# Nanobody mutations against a Popillia japonica caspase recruitment domain

The target is a caspase recruitment domain from Popillia japonica.

Target sequence: MDIKQVLTLRNLHSNIVHQCNFQMLLPHLMEHCVFSREDYPLCHKNGIHLGDEILFVLPTKGPQAFNHFVRALEETKQQNIADHIMKTLNEF

Starting nanobody, numbered sequentially along the chain: QVQLVESGGGLVQTGGSLRLSCAASGRTFSLISMGWFRQAPGKEREFVSSIESDGSRTFYANSVKGRFTISRDNAKNTVYLQMNSLKAEDTAVYYCAALVDFGYGGEIRLAVLYWGQGTQVTVSS

Predicted complex (target, then binder):
């Protein structure tokens, strides 16, 4: 992921974790290989929230991971979150 | 993209000192944390030190605390590792890393965005 994309997710981390339905995102994220079964062991550690784990691994999932995450939000009717992310990115 | 170029590695005697440098490309250097990792032969890569984007906080592995000092110069897009009182167990390839901290509740959780190529440090008797 590009640095500005990573920092956008970092700056909005609390907002995304509290507002987003990550369970609806999982099938879309797994279909595009930006979250996998190998990432699940991280979720079992010390009660880490699924959203915290997804946002932590996304930067490691290649140059298209940000776009896949935003598209997953759009495809799961979470457009308000997708719009907030894109607005924040564009303000860089 | 960010490119990281390390320098300053080499051969040094036990008790000696080296200063590693890592030059970063791009205008986003002042926005990110930087760190050093090392990998000895046959071992996993391990954390050595990190510094926050504004230099306000530094962190050290217990094995290097008191001997190594991390610093940064945002005007030069450069991070440094001053290594003093070197021991044979410090022999490793040292990697510069660009980092983002995703930690919450006082925990540190570092995501590595970019790695340098590594520089060899060898400590001999």
């Amino acid at each position: 992921m590009d640095i500005k994309q990573v920092l956008t997710l970092r700056n909005l981390h609390s907002n995304i974790v509290h507002q987003c339905n990550f369970q609806m995102l999982l099938p879309h994220l797994m279909e595009h290989c930006v979250f996998s079964r190998e990432d699940y062991p991280l979720c079992h550690k010390n009660g880490i929230h699924l959203g915290d784990e997804i946002l932590f691994v996304l930067p490691t999932k290649g140059p298209q991971a940000f776009n896949h995450f935003v598209r997953a939000l759009e495809e799961t009717k979470q457009q308000n979150i997708a719009d907030h992310i894109m607005k924040t990115l564009n303000e860089f | 993209q960010v490119q990281l170029v390390e320098s300053g590695g080499g051969l040094v005697q036990t008790g000696g000192s080296l200063r590693l440098s890592c030059a970063a490309s791009g205008r986003t250097f002042s926005l990110i944390s930087m760190g050093w990792f090392r990998q000895a032969p046959g071992k996993e890569r391990e954390f050595v030190s990190s510094i926050e984007s504004d230099g306000s906080r530094t962190f050290y592995a217990n094995s290097v605390k008191g001997r190594f000092t991390i610093s940064r110069d945002n005007a030069k897009n450069t991070v440094y590792l001053q290594m003093n009182s070197l021991k044979a167990e410090d022999t490793a390839v040292y990697y510069c890393a660009a980092l983002v901290d995703f930690g919450y509740g006082g925990e540190i959780r570092l995501a590595v965005l970019y790695w340098g190529q590594g520089t060899q440090v060898t400590v001999s008797s």

Every structure and effect described here is a prediction, and none rests on a binding measurement.

## Trial 1

The binder mutations T28→W/L31→I/R109→K, two in CDR1 and one in CDR3, are predicted to weaken binding. They add a large aromatic ring, shift a hydrophobic branch point and exchange one positive side chain for another. Neither the variant nor the starting design is placed reliably on the target, so contacts cannot explain the difference. The starting design remains the incumbent, the best design so far.

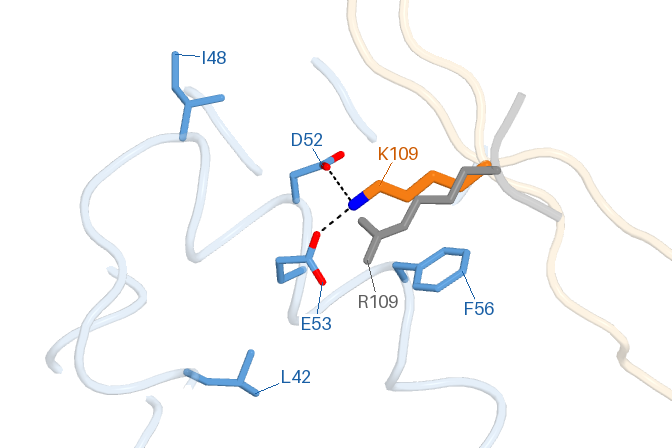
Binder R109→K beside target L42, I48, D52, E53 and F56, with the old side chain in gray, the new one in orange and target residues in blue. Each close-up shows one of several predicted models, with close polar atoms joined by dashes; the text goes by what most predictions agree on, which may be fewer bonds.

## Trial 2

With Y104→E/L113→F in CDR3, predicted affinity falls. An aromatic side chain becomes acidic and a leucine becomes aromatic, but again there is no dependable model of the complex to show what either does. Both mutations are dropped.

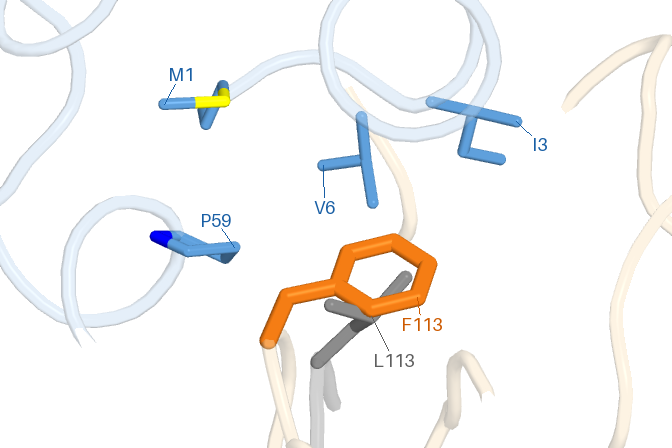
Binder L113→F with target M1, I3, V6 and P59.

## Trial 3

G103→P in CDR3 makes a far better predicted binder. The nanobody now takes a defined position, with P103 resting against target R10 and H13 and its backbone hydrogen-bonding to H13. Glycine allows many backbone conformations and proline few, so the mutation may hold the loop in a shape that suits this helix, while the ring adds some nonpolar surface. This variant becomes the incumbent.

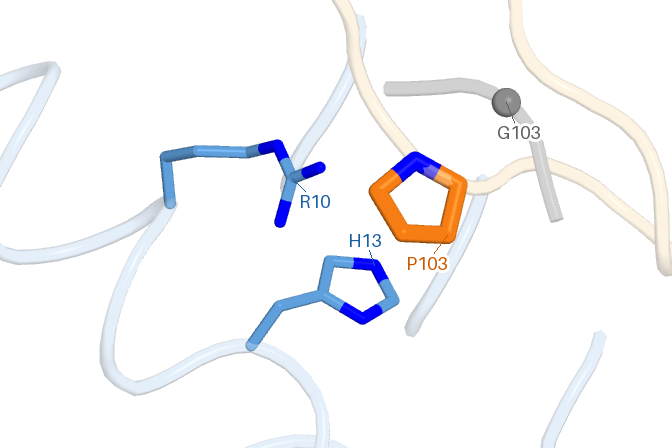
Binder G103→P with target R10 and H13.

## Trial 4

F102→L/P103→L, at adjacent CDR3 positions, is expected to hurt badly. In the incumbent, F102 lies against target V6, R10, F56 and P59, bridging two helices, and P103 meets R10 and H13. The variant has no reliable placement. Leucine is hydrophobic too, but it offers neither a flat aromatic face nor proline's backbone restraint, and either loss could be responsible. The incumbent stays.

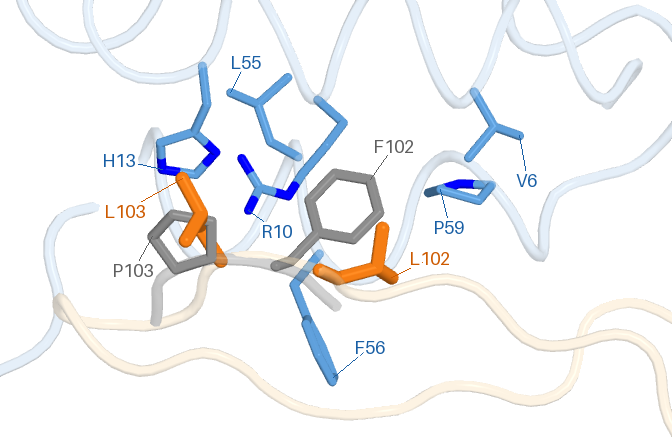
Binder F102→L/P103→L with target V6, R10, H13, L55, F56 and P59.

## Trial 5

Predicted affinity is much lower for P103→T/R109→Y/L110→V, all in CDR3. Beforehand, P103 contacts target R10 and H13, R109 leans on target F56, and L110 only grazes that ring. Afterwards the binding arrangement is uncertain. Losing the proline is a plausible cause given trial 3, although removing a charge at 109 and shortening 110 may also matter. None of the three is kept.

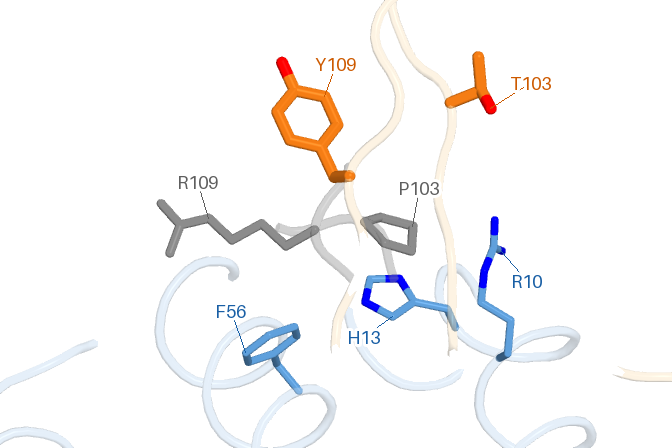
Binder P103→T and R109→Y, overlaid on the earlier design's pose, with target R10, H13 and F56.

## Trial 6

In CDR1, L31→V/I32→P is predicted to weaken binding greatly. The incumbent's L31 touches target L7, and its I32 touches I3 and L7, covering hydrophobic surface on the target's first helix. The variant cannot be positioned with confidence. Valine has less reach, and proline may distort the loop, which would show that rigidity is useful only where the backbone shape suits it. The pair is discarded.

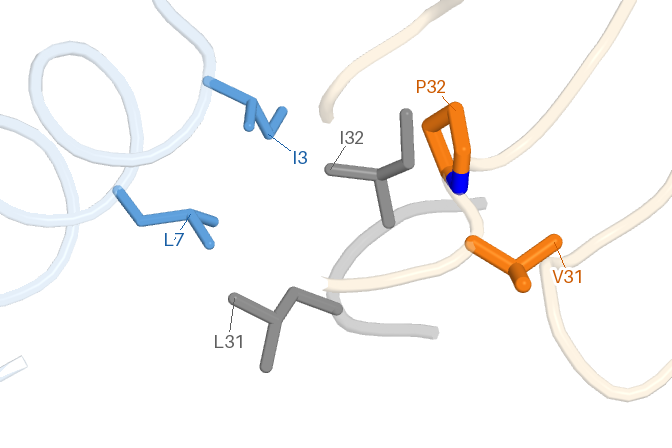
Binder L31→V/I32→P with target I3 and L7.

## Trial 7

The CDR3 pair D101→N/A111→L raises predicted affinity. D101 forms a salt bridge and a backbone hydrogen bond with target R10, whereas neutral N101 only brushes it. A111 hardly reaches target F56, while the longer L111 settles against P59. Elsewhere, binder L31 gains contact with target K4, and binder F102 loses P59.

Added hydrophobic packing may outweigh the lost charge pair, since exposed salt bridges often contribute little, but neither mutation is tested alone. Both pass into the new incumbent.

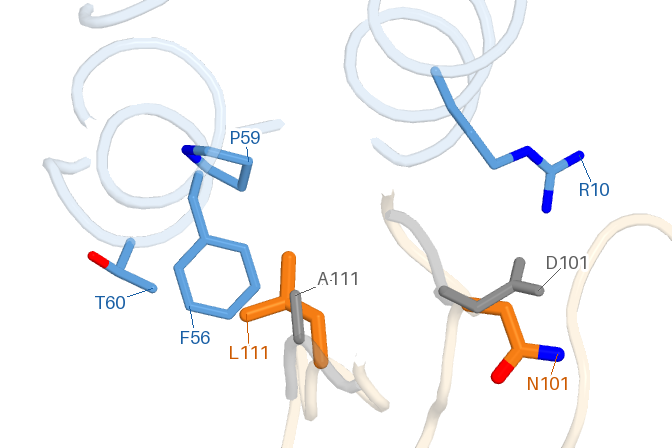
Binder D101→N/A111→L with target R10, F56, P59 and T60.

## Trial 8

L99→G, near the base of CDR3, leaves predicted affinity about the same. Neither residue makes a lasting contact with the target. Other contacts do disappear: binder V2 with target I3, binder T28 with target K4, and the hydrogen bond from binder Y114 to the backbone of target M1. This suggests that these peripheral contacts are individually modest. With no clear gain, the incumbent keeps L99.

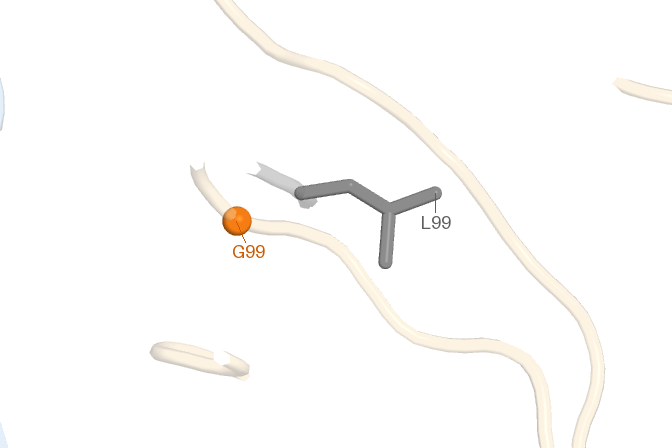
Binder L99→G, with no target residue near enough to be drawn.

## Trial 9

P103→G/L111→P gives a much poorer predicted binder. In the incumbent's CDR3, P103 sits against target H13 and L111 against target P59, but the variant has no trustworthy pose. Glycine undoes the gain-associated mutation of trial 3, while proline at 111 shortens a hydrophobic side chain and constrains a different part of the loop. Their effects cannot be separated, and neither is carried forward.

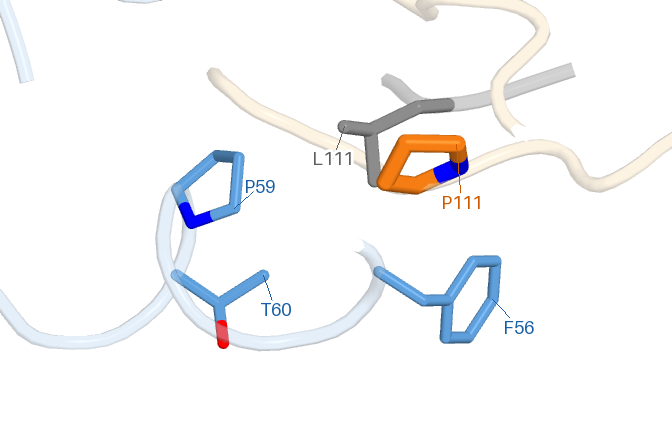
Binder L111→P with target F56, P59 and T60.

## Trial 10

Predicted affinity drops sharply with the single CDR3 mutation L113→D. The leucine lies against target V6, and with aspartate the model no longer settles on a binding mode. A carboxylate beside valine would give up water without finding a polar partner, which probably explains the cost. Even a small contact can therefore be sensitive to side-chain chemistry. L113 is retained.

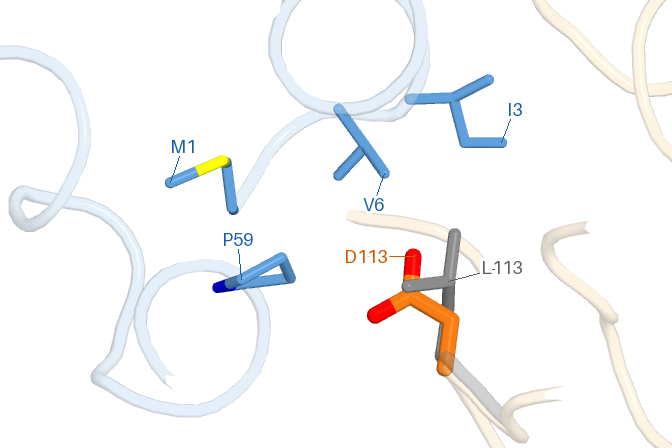
Binder L113→D, overlaid on the earlier design's pose, with target M1, I3, V6 and P59.

## Trial 11

T28→I/F102→V/G105→R, spanning CDR1 and CDR3, is expected to hurt a great deal. I28 keeps threonine's contacts with target I3 and K4. F102, however, fits among target V6, L9, R10, H13, L55 and F56, and valine reaches only F56. R105 preserves the backbone hydrogen bond to target D52, lies against that residue and adds a salt bridge to E53, but also approaches the positive K45. Binder Y104 loses target I48.

The lost packing at 102 is the likeliest cause, with charge repulsion a possible contributor. The incumbent is unchanged.

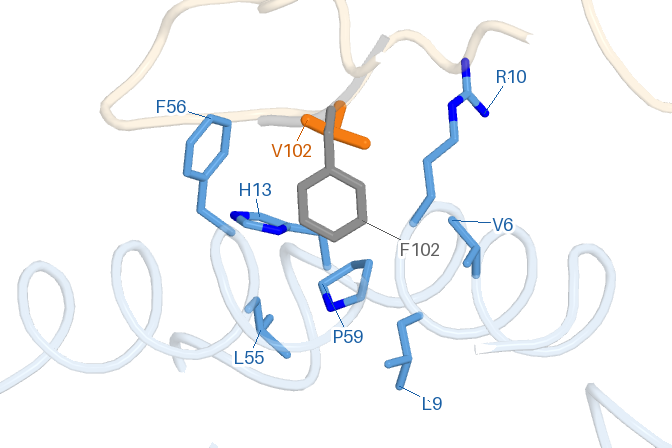
Binder F102→V with target V6, L9, R10, H13, L55, F56 and P59.

## Trial 12

T28→A/F102→V/P103→N, in the same two loops, also lowers predicted affinity by a wide margin. A28 still touches target I3 and K4, and N103 touches H13 as the proline does. V102 again keeps only F56, and binder G105 loses its backbone hydrogen bond to target D52. The same loss of packing in two different variants strengthens the inference that valine is too small here, though a looser backbone at 103 may add to the penalty. All three mutations are set aside.

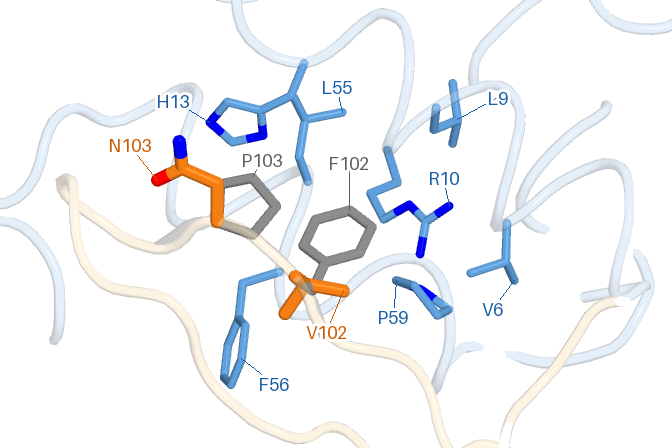
Binder F102→V/P103→N with target V6, L9, R10, H13, L55, F56 and P59.

## Trial 13

The binder mutations E52→D/E107→R/I108→L, the first in CDR2 and the others in CDR3, are predicted to strengthen binding. None of these positions has a persistent target contact before or after, so contacts do not account for the gain. Reversing the charge at 107 might suit the acidic target residues D52 and E53 from a distance, or the loops might be better supported, but both ideas are conjecture. The three are carried forward together in the new incumbent.

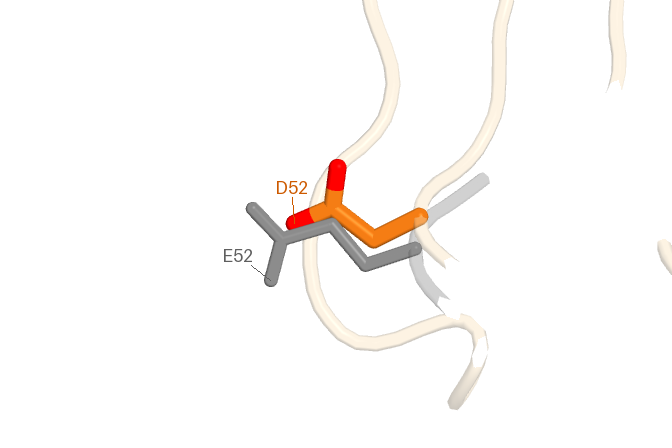
Binder E52→D, with no target residue close enough to appear.

## Trial 14

T28→V/F102→W/Y104→F, in CDR1 and CDR3, yields a poorer predicted binder. V28 maintains the contacts with target I3 and K4. W102 keeps most of phenylalanine's neighbors, trades target H13 for P59 and hydrogen-bonds to the backbone of L55. Binder P103 gains a backbone hydrogen bond to H13. F104 still lies along target I48, D52, E53 and F56, but lacks the hydroxyl that lets tyrosine hydrogen-bond to E53.

That missing bond or the bulk of tryptophan could explain the decline. The new hydrogen bonds are not enough to compensate, and the incumbent stands.

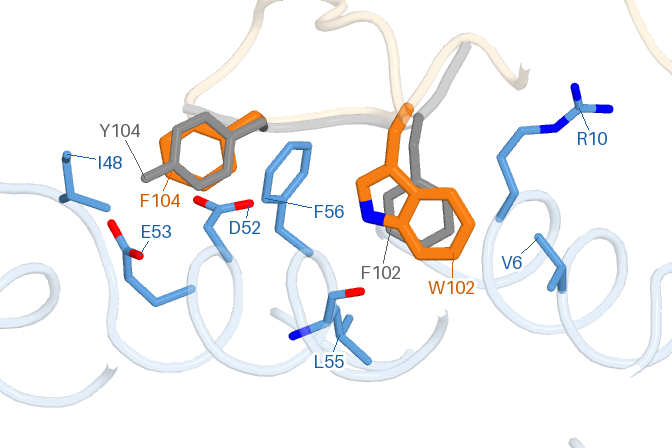
Binder F102→W/Y104→F with target V6, R10, I48, D52, E53, L55 and F56.

## Trial 15

Predicted affinity is far lower with I32→R/F102→Q, in CDR1 and CDR3 respectively. I32 contacts target I3, and F102 occupies the largely hydrophobic site around target V6, L9, L55 and F56. No convincing pose remains in the variant. Both mutations put polar groups against nonpolar surface, so either could be costly. Neither is adopted.

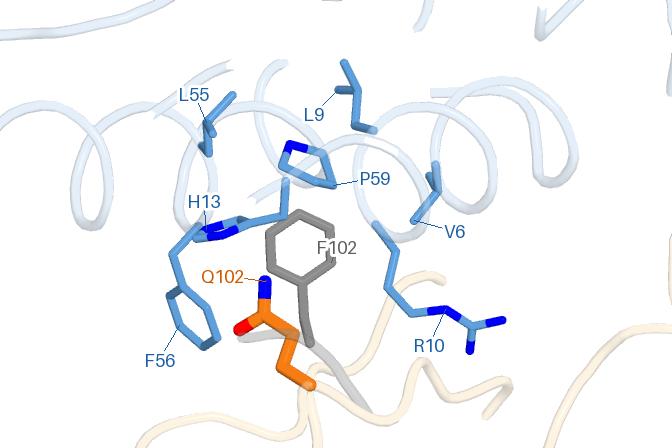
Binder F102→Q, overlaid on the earlier design's pose, with target V6, L9, R10, H13, L55, F56 and P59.

## Trial 16

The binder mutations D52→E/P103→G/L108→P, in CDR2 and CDR3, are expected to hurt considerably. Positions 52 and 108 make no sustained target contact in either design. Where P103 rests on target R10 and H13, glycine merely skims R10, and neighboring F102 loses target L9, H13 and L55. Binder R109 gains a salt bridge to target E53.

The pattern fits the idea that P103 helps seat F102, although the new proline at 108 could also reshape the loop. The incumbent is kept.

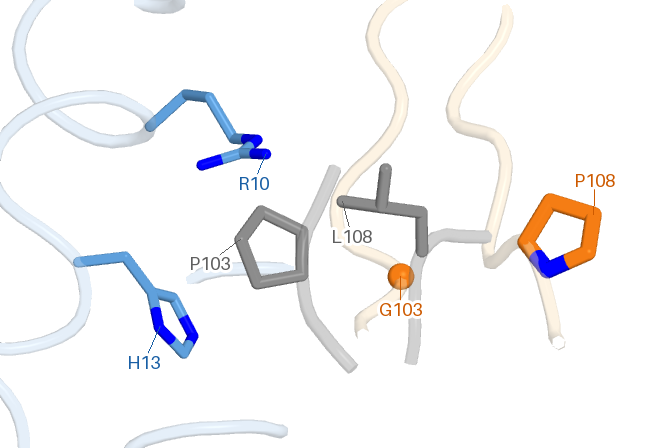
Binder P103→G/L108→P with target R10 and H13.

## Trial 17

V100→Y/L113→V in CDR3 causes a large fall in predicted affinity. In the incumbent, V100 contacts target R10 and L113 contacts target V6, whereas the variant's placement is unresolved. Tyrosine may crowd the space beside R10, and valine may be too short to reach V6. The trial does not distinguish these possibilities, and both mutations are dropped.

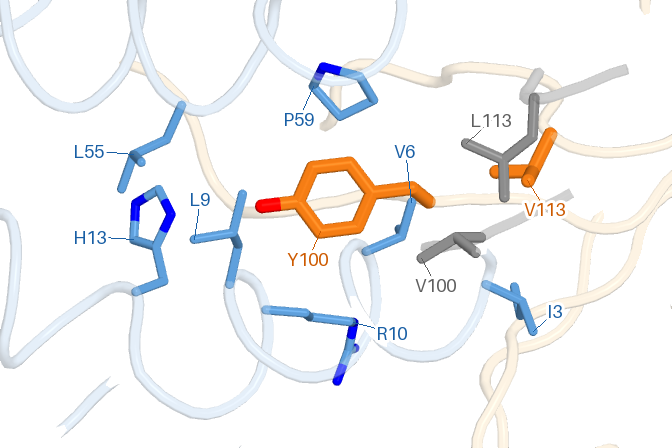
Binder V100→Y/L113→V with target I3, V6, L9, R10, H13, L55 and P59.

## The resulting design and what the target favors

The best design is the incumbent from trial 13, which carries E52→D/D101→N/G103→P/E107→R/I108→L/A111→L. It is a far better predicted binder than the starting nanobody, though its modelled interface is only moderately confident.

Final sequence: QVQLVESGGGLVQTGGSLRLSCAASGRTFSLISMGWFRQAPGKEREFVSSIDSDGSRTFYANSVKGRFTISRDNAKNTVYLQMNSLKAEDTAVYYCAALVNFPYGGRLRLLVLYWGQGTQVTVSS

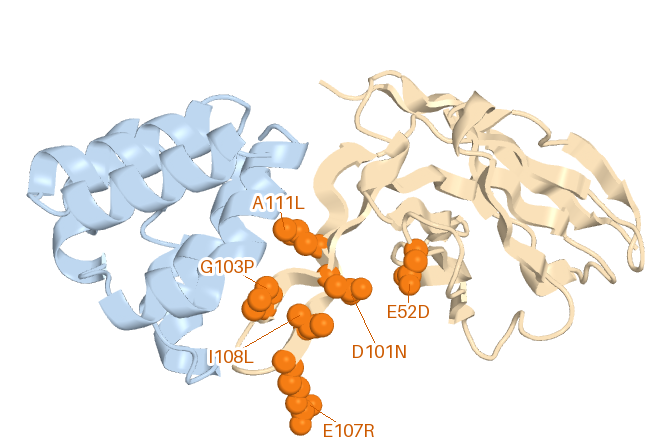
The whole final complex, with the target in pale blue, the binder in pale orange and side chains that differ from the start as orange spheres.

The predictions favor an interface carried mainly by CDR3. At its center, binder position 102 suits an aromatic ring that fits among target V6, L9, R10, H13, L55 and F56. Variants with smaller, polar or larger residues there all fare worse than phenylalanine, although each carries other mutations. Proline at binder 103, against target R10 and H13, is the one improvement shown in isolation. Binder Y104 pairs a ring along target I48 and F56 with a hydroxyl for E53, and the backbone of binder G105 bonds to target D52.

Around this center, the models favor hydrophobic side chains: binder L113 on target V6, L111 on F56 and P59, a compact V100 beside R10, and L31 and I32 on I3. Binder R109 also leans on target F56. Binder N101, D52, R107 and L108 belong to favorable combinations, but their individual value is unknown.

The predictions argue against shrinking binder 102, replacing P103, or placing charge on hydrophobic target surface, most clearly at binder 113. Prolines at binder 32, 108 and 111 appear only in much poorer predicted binders. Extra salt bridges and hydrogen bonds do not rescue any variant that loses the central packing, so the predictions favor preserving that fit first.